Antibody Fv variants against a DUF4287 protein

The target is a DUF4287 domain-containing protein from Bacteroidota.

Target sequence: MNKINLTAYYATIKKKTGKTPGDFKTLAITKGYFENGILKPTIKAAEVIAWLKADFGLGHGHSLAIYHSLKEDVGQA

Starting Fv, numbered sequentially along each chain: VH: EVQLQQSGAELVKPGASVKLSCTASGFTITDYNIHWVKQRPEQGLEWIGRINTSDGETRYDPKFQGKATITADTSSNSAYLQVSSLTSEDTAVYYCARLSFPSVRMDYWGQGTSVTVSS VL: DIQMTQTTSSLSASLGDRVTISCRASQDIRDILNWYQQKPDGTVKLLIYYADLLQSGVPSRFSGSGSGTDYSLTISNLEQEDVATYFCQQVRRLPLTFGGGTKLEIK

Backbone model:
């Protein structure tokens, strides 16, 4: 999947979970993953992916799309 | 099944231009950004630039601005790198790679094209 | 620009060893770091992305770690096929930049 399919990914995620990327950010903040408005350096990609798979039943690709939405400054490559 | 097949080796003279091709099979090129990477003999990898193959937007390392031109042709499922005003510094192997987004990884690379600039 | 440094340019080890290859960024890259393997024939393969995620089809003896500016690739139970040069790459900011590479040889 490339970046032109992100809208479709988020639509499928919302259909499956009822949640938007903003909702997942709120959940990640509540889970203690954020400090000073960004993901803590100690919170690794594998941990976030595992959380999303375990708690929301997301596949790997959909979990990566949510992880991407929690990051900043990644979309130019 | 996914492959990027690059054009054959080039022997060219200083001051000329060369146009290298990168043809995708097993995927549609407009679904991925295509990147170009230079490797001089016994040296590391240098990113040249990339093209968004869906809309033709390009980005370059400033060092290659004006030297390199990246294009794509969706009808042939191919991307191209043109290197102009060749000098000995342009002697290198040139790779194309697709970038998988949102994971931001170059998950498939072409086999490389050797360009030798000699007088 | 973000500079990527691999201070060890060449490394020699024995079959079955565990080796660790280091990579340092000139500024925080927030785990947006990939590891690549380039075989002697020039073939390039992705090993690790987002610092610690294993690419599909890559043996689990490869692993990535680190954060901020300091990252590592670990190869456990070294095999003959692991003879290659290993490059890190940051993808946080354009221009994308690679480390200088670490050439791994078997004694």
């Amino acid at each position: 999947m490339n970046k032109i399919n992100l809208t479709a990914y988020y639509a499928t995620i919302k259909k499956k979970t009822g949640k938007t990327p903003g909702d997942f950010k709120t959940l990640a903040i509540t889970k203690g993953y954020f400090e000073n408005g960004i993901l803590k350096p100690t919170i690794k990609a594998a941990e976030v992916i595992a959380w999303l798979k375990a708690d929301f039943g997301l596949g790997h690709g959909h979990s990566l799309a949510i992880y991407h939405s929690l990051k900043e400054d990644v979309g130019q490559a | 099944e996914v492959q990027l097949q690059q054009s054959g080796a080039e022997l060219v003279k200083p001051g000329a231009s060369v146009k290298l091709s990168c043809t995708a099979s097993g995927f549609t090129i407009t679904d991925y950004n295509i990147h170009w990477v230079k490797q001089r003999p016994e040296q590391g990898l240098e990113w040249i630039g990339r093209i968004n193959t869906s809309d033709g937007e390009t980005r370059y390392d400033p060092k290659f601005q004006g030297k390199a031109t990246i294009t794509a042709d969706t009808s042939s499922n191919s991307a191209y790198l043109q290197v102009s005003s060749l000098t000995s510094e342009d002697t290198a192997v040139y790779y194309c790679a697709r970038l998988s987004f949102p994971s931001v990884r170059m998950d498939y690379w072409g086999q490389g094209t050797s360009v030798t600039v000699s007088s | 620009d973000i500079q990527m440094t691999q201070t060890t340019s060449s490394l020699s080890a024995s079959l079955g060893d565990r080796v660790t290859i280091s990579c340092r960024a000139s500024q925080d890259i927030r785990d947006i770091l990939n590891w690549y393997q380039q075989k002697p024939d020039g073939t390039v393969k992705l090993l690790i992305y987002y610092a610690d995620l294993l690419q599909s089809g890559v043996p689990s003896r490869f692993s990535g770690s680190g954060s901020g500016t300091d990252y590592s690739l670990t190869i456990s139970n070294l095999e003959q096929e692991d003879v290659a040069t290993y490059f890190c790459q940051q993808v946080r900011r354009l221009p994308l930049t690679f480390g200088g590479g670490t050439k791994l040889e078997i004694k």

All structures are computed, and each binding outcome is a prediction drawn from the modelled interface rather than a measurement.

1. Problem: VH R105, in CDR-H3, only grazes target L64. What does R105G do?

Solution: Predicted binding is greatly improved, and this variant becomes the current lead. Glycine makes no lasting target contact, but VL Y50 gains a hydrogen bond to target H68. Removing a bulky, charged side chain may let neighbouring loops settle closer.

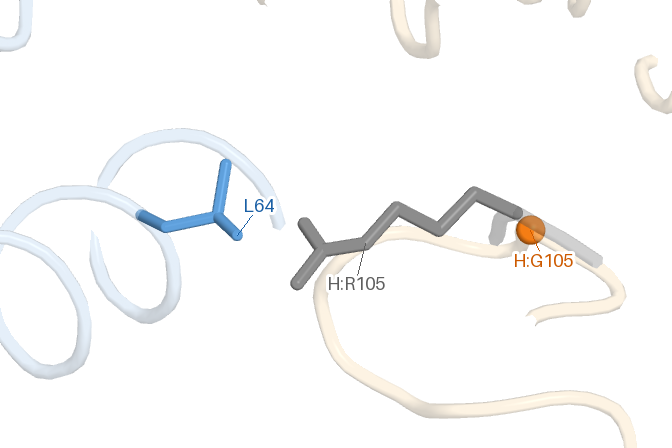
VH R105G near target L64, with the old side chain gray, the new one orange and target residues blue. Only one of the repeated predictions is pictured each time, with dashes for its possible hydrogen bonds; the text goes by what most predictions agree on, which may be fewer bonds.

2. Problem: VL R30, in CDR-L1, hydrogen-bonds with target K71, despite their like charges, and forms a salt bridge with D73. VL L53, in CDR-L2, rests against target A45, A46 and I49. How do R30D and L53Y fare together?

Solution: The pair greatly reduces predicted binding. The aspartate pairs with target K71 but gives up the hydrogen bonds and the D73 bridge. The tyrosine reaches target H60 and the A46 backbone, while VH P102 loses target L6 and H68. Either mutation could be responsible.

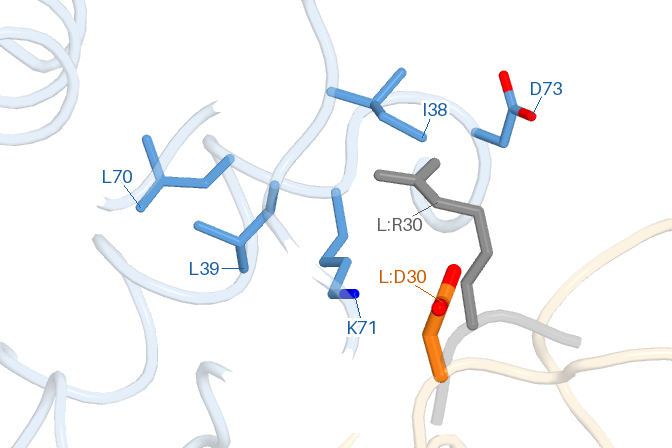
VL R30D with target L70, K71 and D73.

3. Problem: VH F101, in CDR-H3, lies against target M1, N2, L6, H68 and A77. What follows from F101Y?

Solution: Predicted binding is improved, making this the current lead. Tyrosine keeps target L6, H68 and A77, meets K3 and hydrogen-bonds to the A77 backbone, while VL L96 also reaches A77. The hydroxyl probably adds a polar anchor without sacrificing the ring's packing.

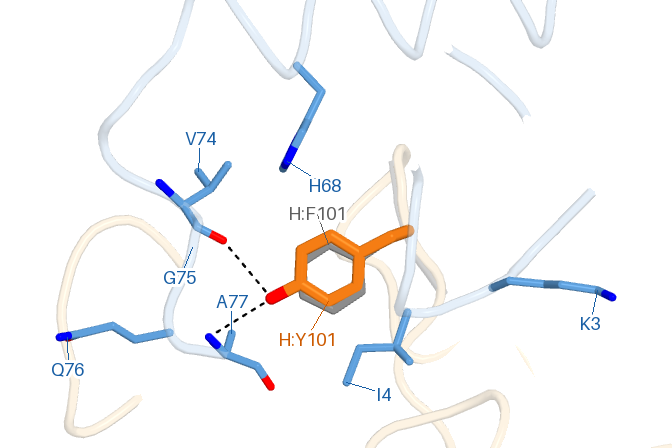
VH F101Y with target K3, H68 and A77.

4. Problem: VL I32, in CDR-L1, touches target K71 and V74. What is the effect of I32Y?

Solution: Predicted binding is essentially unchanged, so the current lead stays. Tyrosine keeps both contacts and hydrogen-bonds to the target E72 backbone, but VL R30 and R92 lose their salt bridges to target D73. Gain and loss may cancel.

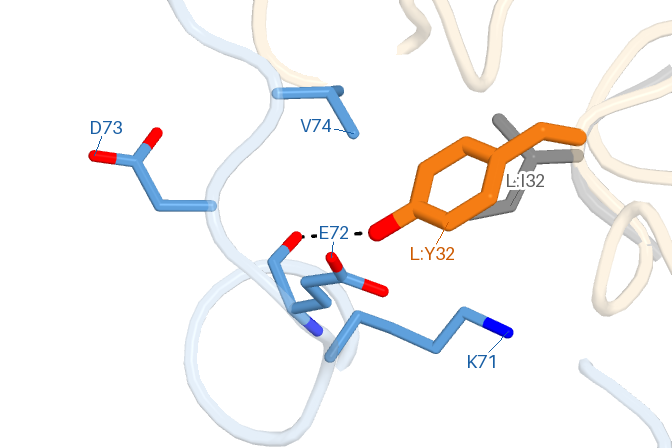
VL I32Y with target K71, E72, D73 and V74.

5. Problem: VL D31, in CDR-L1, forms a salt bridge with target K44. How does D31Y compare?

Solution: Predicted binding is sharply reduced. Tyrosine leans on target P41 and K44 and hydrogen-bonds to the P41 backbone, but the bridge disappears, as does the backbone hydrogen bond from framework VL G66 to K44. This lysine appears to need a negative partner.

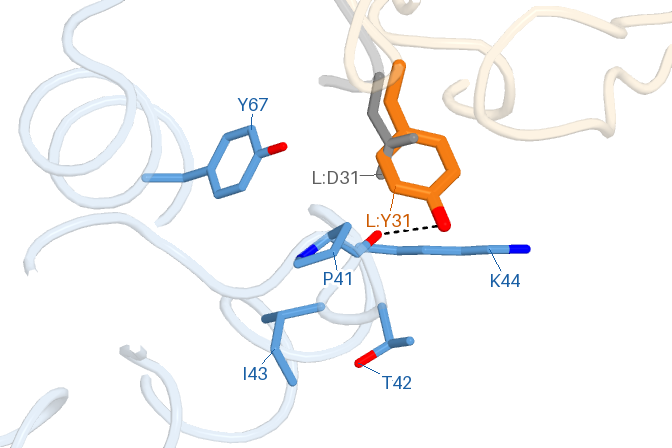
VL D31Y with target P41 and K44.

6. Problem: VH Y32, in CDR-H1, brushes target N2. What happens with Y32L?

Solution: The mutation leaves predicted binding about unchanged and is not kept. Leucine is equally distant, and VL L94 gains contact with target A77. The ring seems to contribute little in this pose.

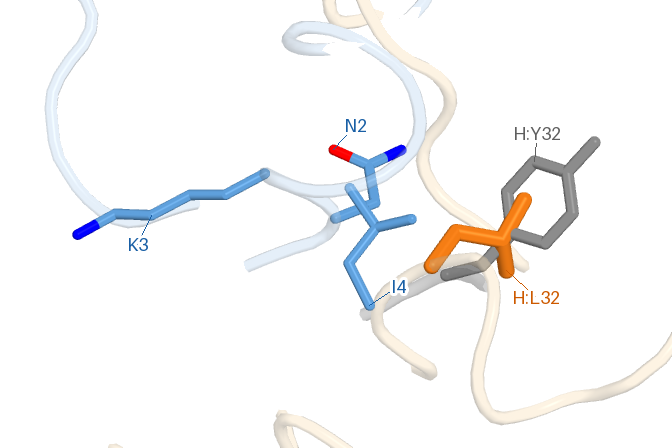
VH Y32L near target N2, K3 and I4.

7. Problem: VH Y101 contacts target K3, L6, H68 and A77, and VL D31 pairs with target K44. What comes of combining VH Y101G and VL D31L?

Solution: Predicted binding is greatly reduced. Neither new residue holds the target, the pose shifts, and VH P102 loses target A65 and H68. Both the ring and the salt bridge plausibly act as anchors, though their shares cannot be separated here.

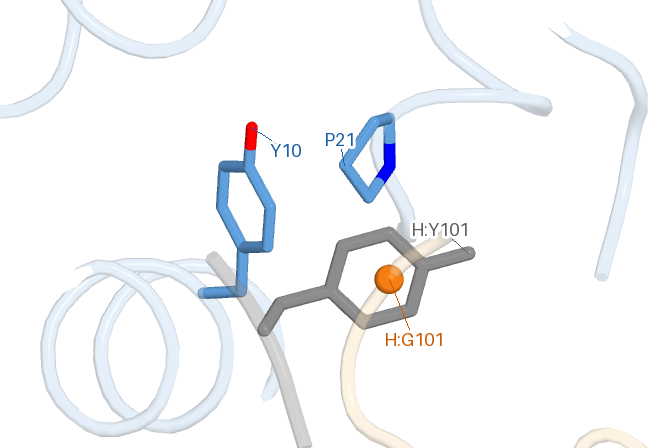
VH Y101G with target Y10 and P21, the old binder laid onto the new pose.

8. Problem: VL Y50, in CDR-L2, sits against target L64 and Y67 and hydrogen-bonds to H68. What does Y50K do?

Solution: A large reduction in predicted binding follows. The Fv adopts a different pose, in which the lysine pairs with target E72. A charged side chain probably suits the hydrophobic L64 and Y67 surface poorly.

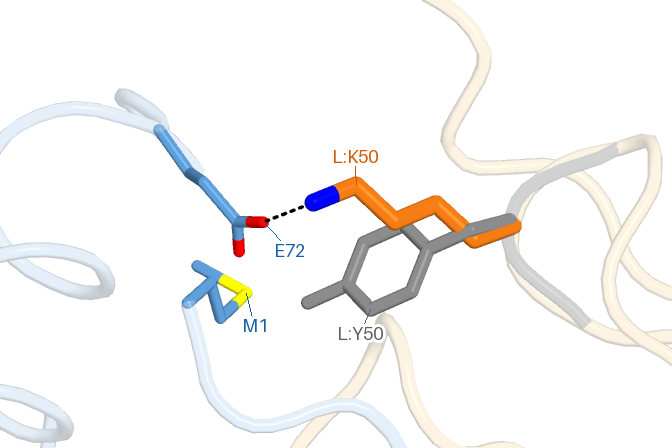
VL Y50K with target M1 and E72, the old binder laid onto the new pose.

9. Problem: VH D31, in CDR-H1, has only slight contact with target N2. Does D31N change the prediction?

Solution: Predicted binding is effectively unchanged, and the current lead stands. A backbone hydrogen bond with target N5 appears, and VH R50 meets target A77. The negative charge seems dispensable here.

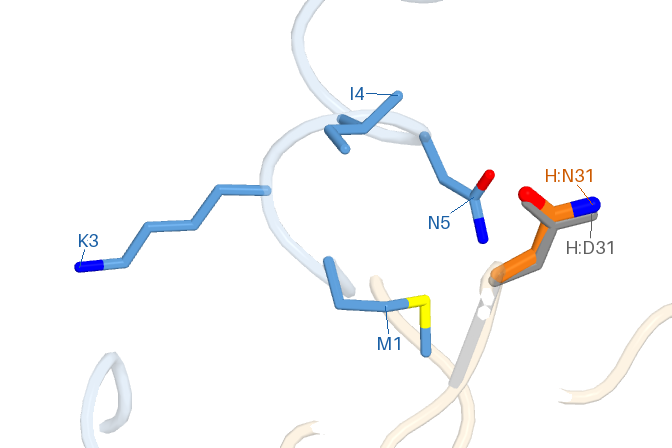
VH D31N with target K3, I4 and N5.

10. Problem: VL I32 touches target K71 and V74, while VL Y50 covers target L64 and Y67 and hydrogen-bonds to H68. What do I32N and Y50V do together?

Solution: They improve predicted binding, and both enter the current lead. Asparagine hydrogen-bonds to target D73, and valine keeps L64 and Y67 without the H68 bond. Across the interface, VH D31, Y32 and N33 engage target K3 and I4, although some VH contacts with L6, H68 and A77 are lost. The smaller side chains may permit a better overall fit, but neither earns the credit alone.

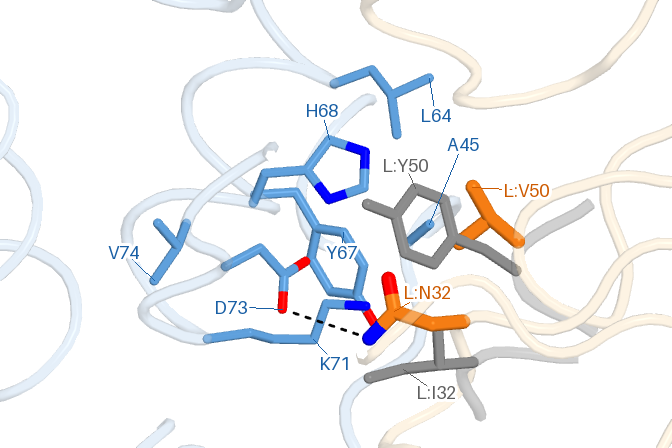
VL I32N and Y50V with target L64, Y67, H68 and D73.

11. Problem: VL R30 lies along target K71 and hydrogen-bonds with it. How does R30M fare?

Solution: Predicted binding remains about unchanged, so arginine stays. Methionine preserves the packing and a backbone hydrogen bond. VL R92 picks up target K71 and D73, while VL V50 and L53 lose target L64. A long side chain appears sufficient, even without charge.

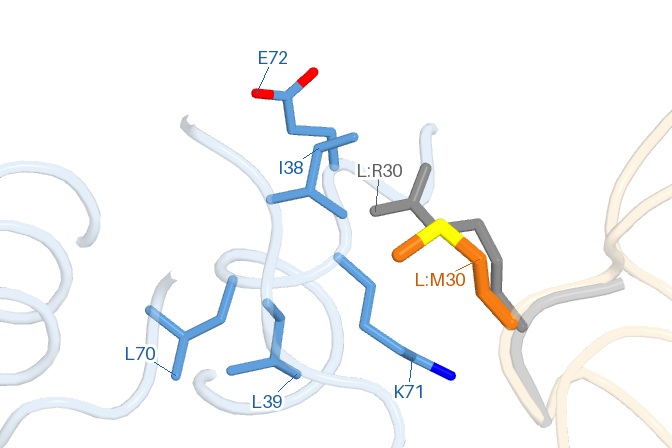
VL R30M with target L70, K71 and E72.

12. Problem: VH S54, in CDR-H2, skims target I4. VH P102, in CDR-H3, nestles among target Y9, G61, L64 and A65, with a backbone hydrogen bond to H68. What results from S54E with P102Y?

Solution: Predicted binding is strongly reduced. Glutamate touches target I4, and tyrosine hydrogen-bonds to target Y9 but leaves L64 and A65. VH D31, N33 and N52 all lose contacts with target I4. The ring may be too large for this site, though the glutamate could also contribute.

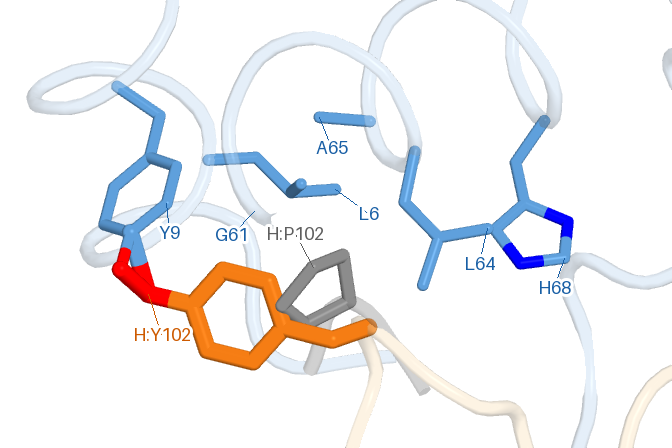
VH P102Y with target Y9, G61, L64, A65 and H68.

13. Problem: VH P102 occupies that same site among target Y9, G61, L64 and A65. What about P102L alone?

Solution: Predicted binding is reduced. Leucine retains proline's contacts, yet VH D31 loses its backbone bonds to target K3 and I4, and VH Y32 loses K3. Small gains elsewhere do not compensate. Proline's compact, rigid ring probably helps position the surrounding loops.

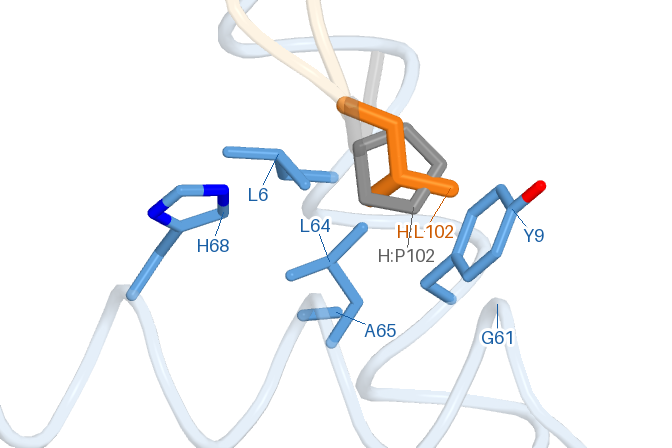
VH P102L with target Y9, G61, L64, A65 and H68.

14. Problem: VH D31 now forms backbone-to-backbone hydrogen bonds with target K3 and I4. What does D31Y do?

Solution: With predicted binding roughly unchanged, the current lead is retained. Tyrosine adds contact with target N2 and keeps the bonds, which need no particular side chain.

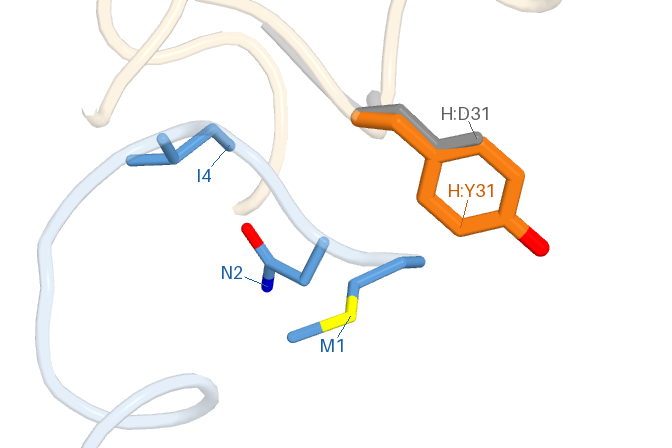
VH D31Y with target M1, N2 and I4.

15. Problem: With VH D31 bonded to the backbone of target K3 and I4, how does D31N fare in this newer background?

Solution: Again predicted binding is about unchanged, and aspartate stays. Asparagine keeps those bonds and touches target M1 and N2, while VH Y101 loses a hydrogen bond to the target Q76 backbone. The backbone seems to do the work at this position.

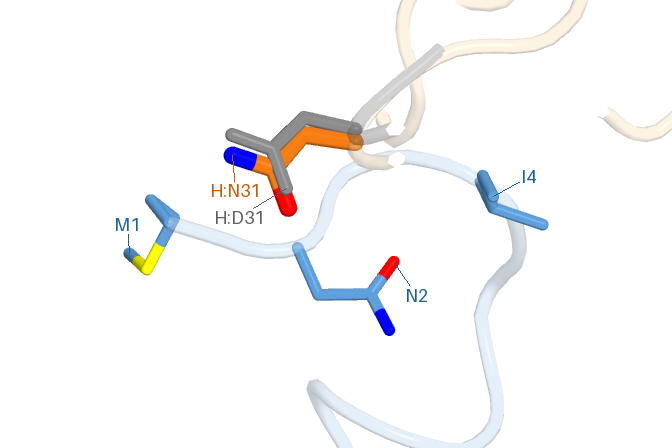
VH D31N with target M1, N2 and I4.

16. Problem: VH S100, in CDR-H3, touches target K3, and VL A51, in CDR-L2, just reaches target K44. What do S100D and A51S do together?

Solution: Predicted binding is practically unchanged, and neither mutation is kept. Aspartate forms a salt bridge with target K3 and serine hydrogen-bonds to K44, while VH Y101 loses its bond to target Q76. The new polar contacts may only repay the cost of displacing water.

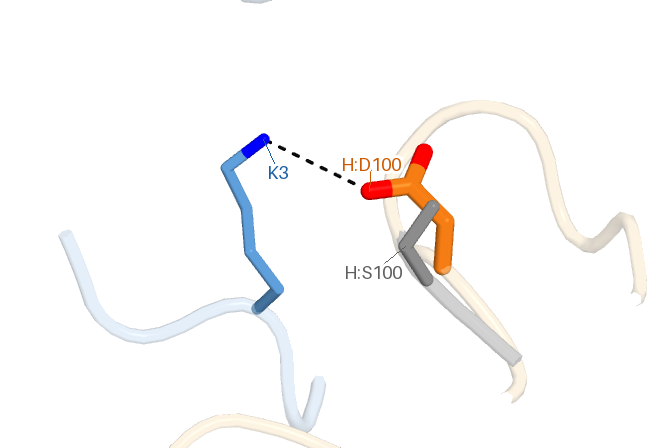
VH S100D with target K3.

The best design carries VH R105G and F101Y with VL I32N and Y50V. Its modelled interface is confident, and its predicted binding is greatly improved over the start.

Final sequence: VH: EVQLQQSGAELVKPGASVKLSCTASGFTITDYNIHWVKQRPEQGLEWIGRINTSDGETRYDPKFQGKATITADTSSNSAYLQVSSLTSEDTAVYYCARLSYPSVGMDYWGQGTSVTVSS VL: DIQMTQTTSSLSASLGDRVTISCRASQDIRDNLNWYQQKPDGTVKLLIYVADLLQSGVPSRFSGSGSGTDYSLTISNLEQEDVATYFCQQVRRLPLTFGGGTKLEIK

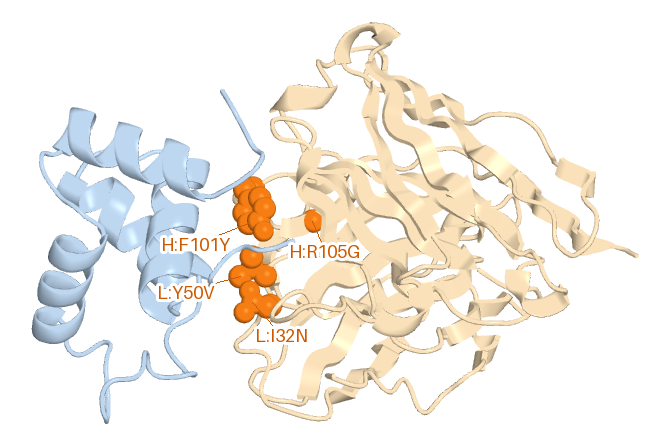
The final complex, with the target pale blue, the binder pale orange and side chains that differ from the start as orange spheres.

Against this target, the predictions favor a tyrosine at VH 101, reaching target K3 to L6 and the backbone of G75 to A77. They favor proline at VH 102 against target Y9, G61, L64 and A65, and glycine over arginine at VH 105. On the other chain, they favor an acidic VL 31 facing target K44 and an uncharged, hydrophobic VL 50 on target L64 and Y67. Valine there works in combination with asparagine at VL 32, which bonds to target D73.

VH 31 holds target K3 and I4 through its backbone and tolerates varied side chains, while VL 30 accepts arginine or methionine beside target K71. The changes to avoid are losing the K44 salt bridge, putting lysine at VL 50, enlarging VH 102 and combining VL R30D with L53Y. An added hydrogen bond or salt bridge does not by itself ensure better predicted binding.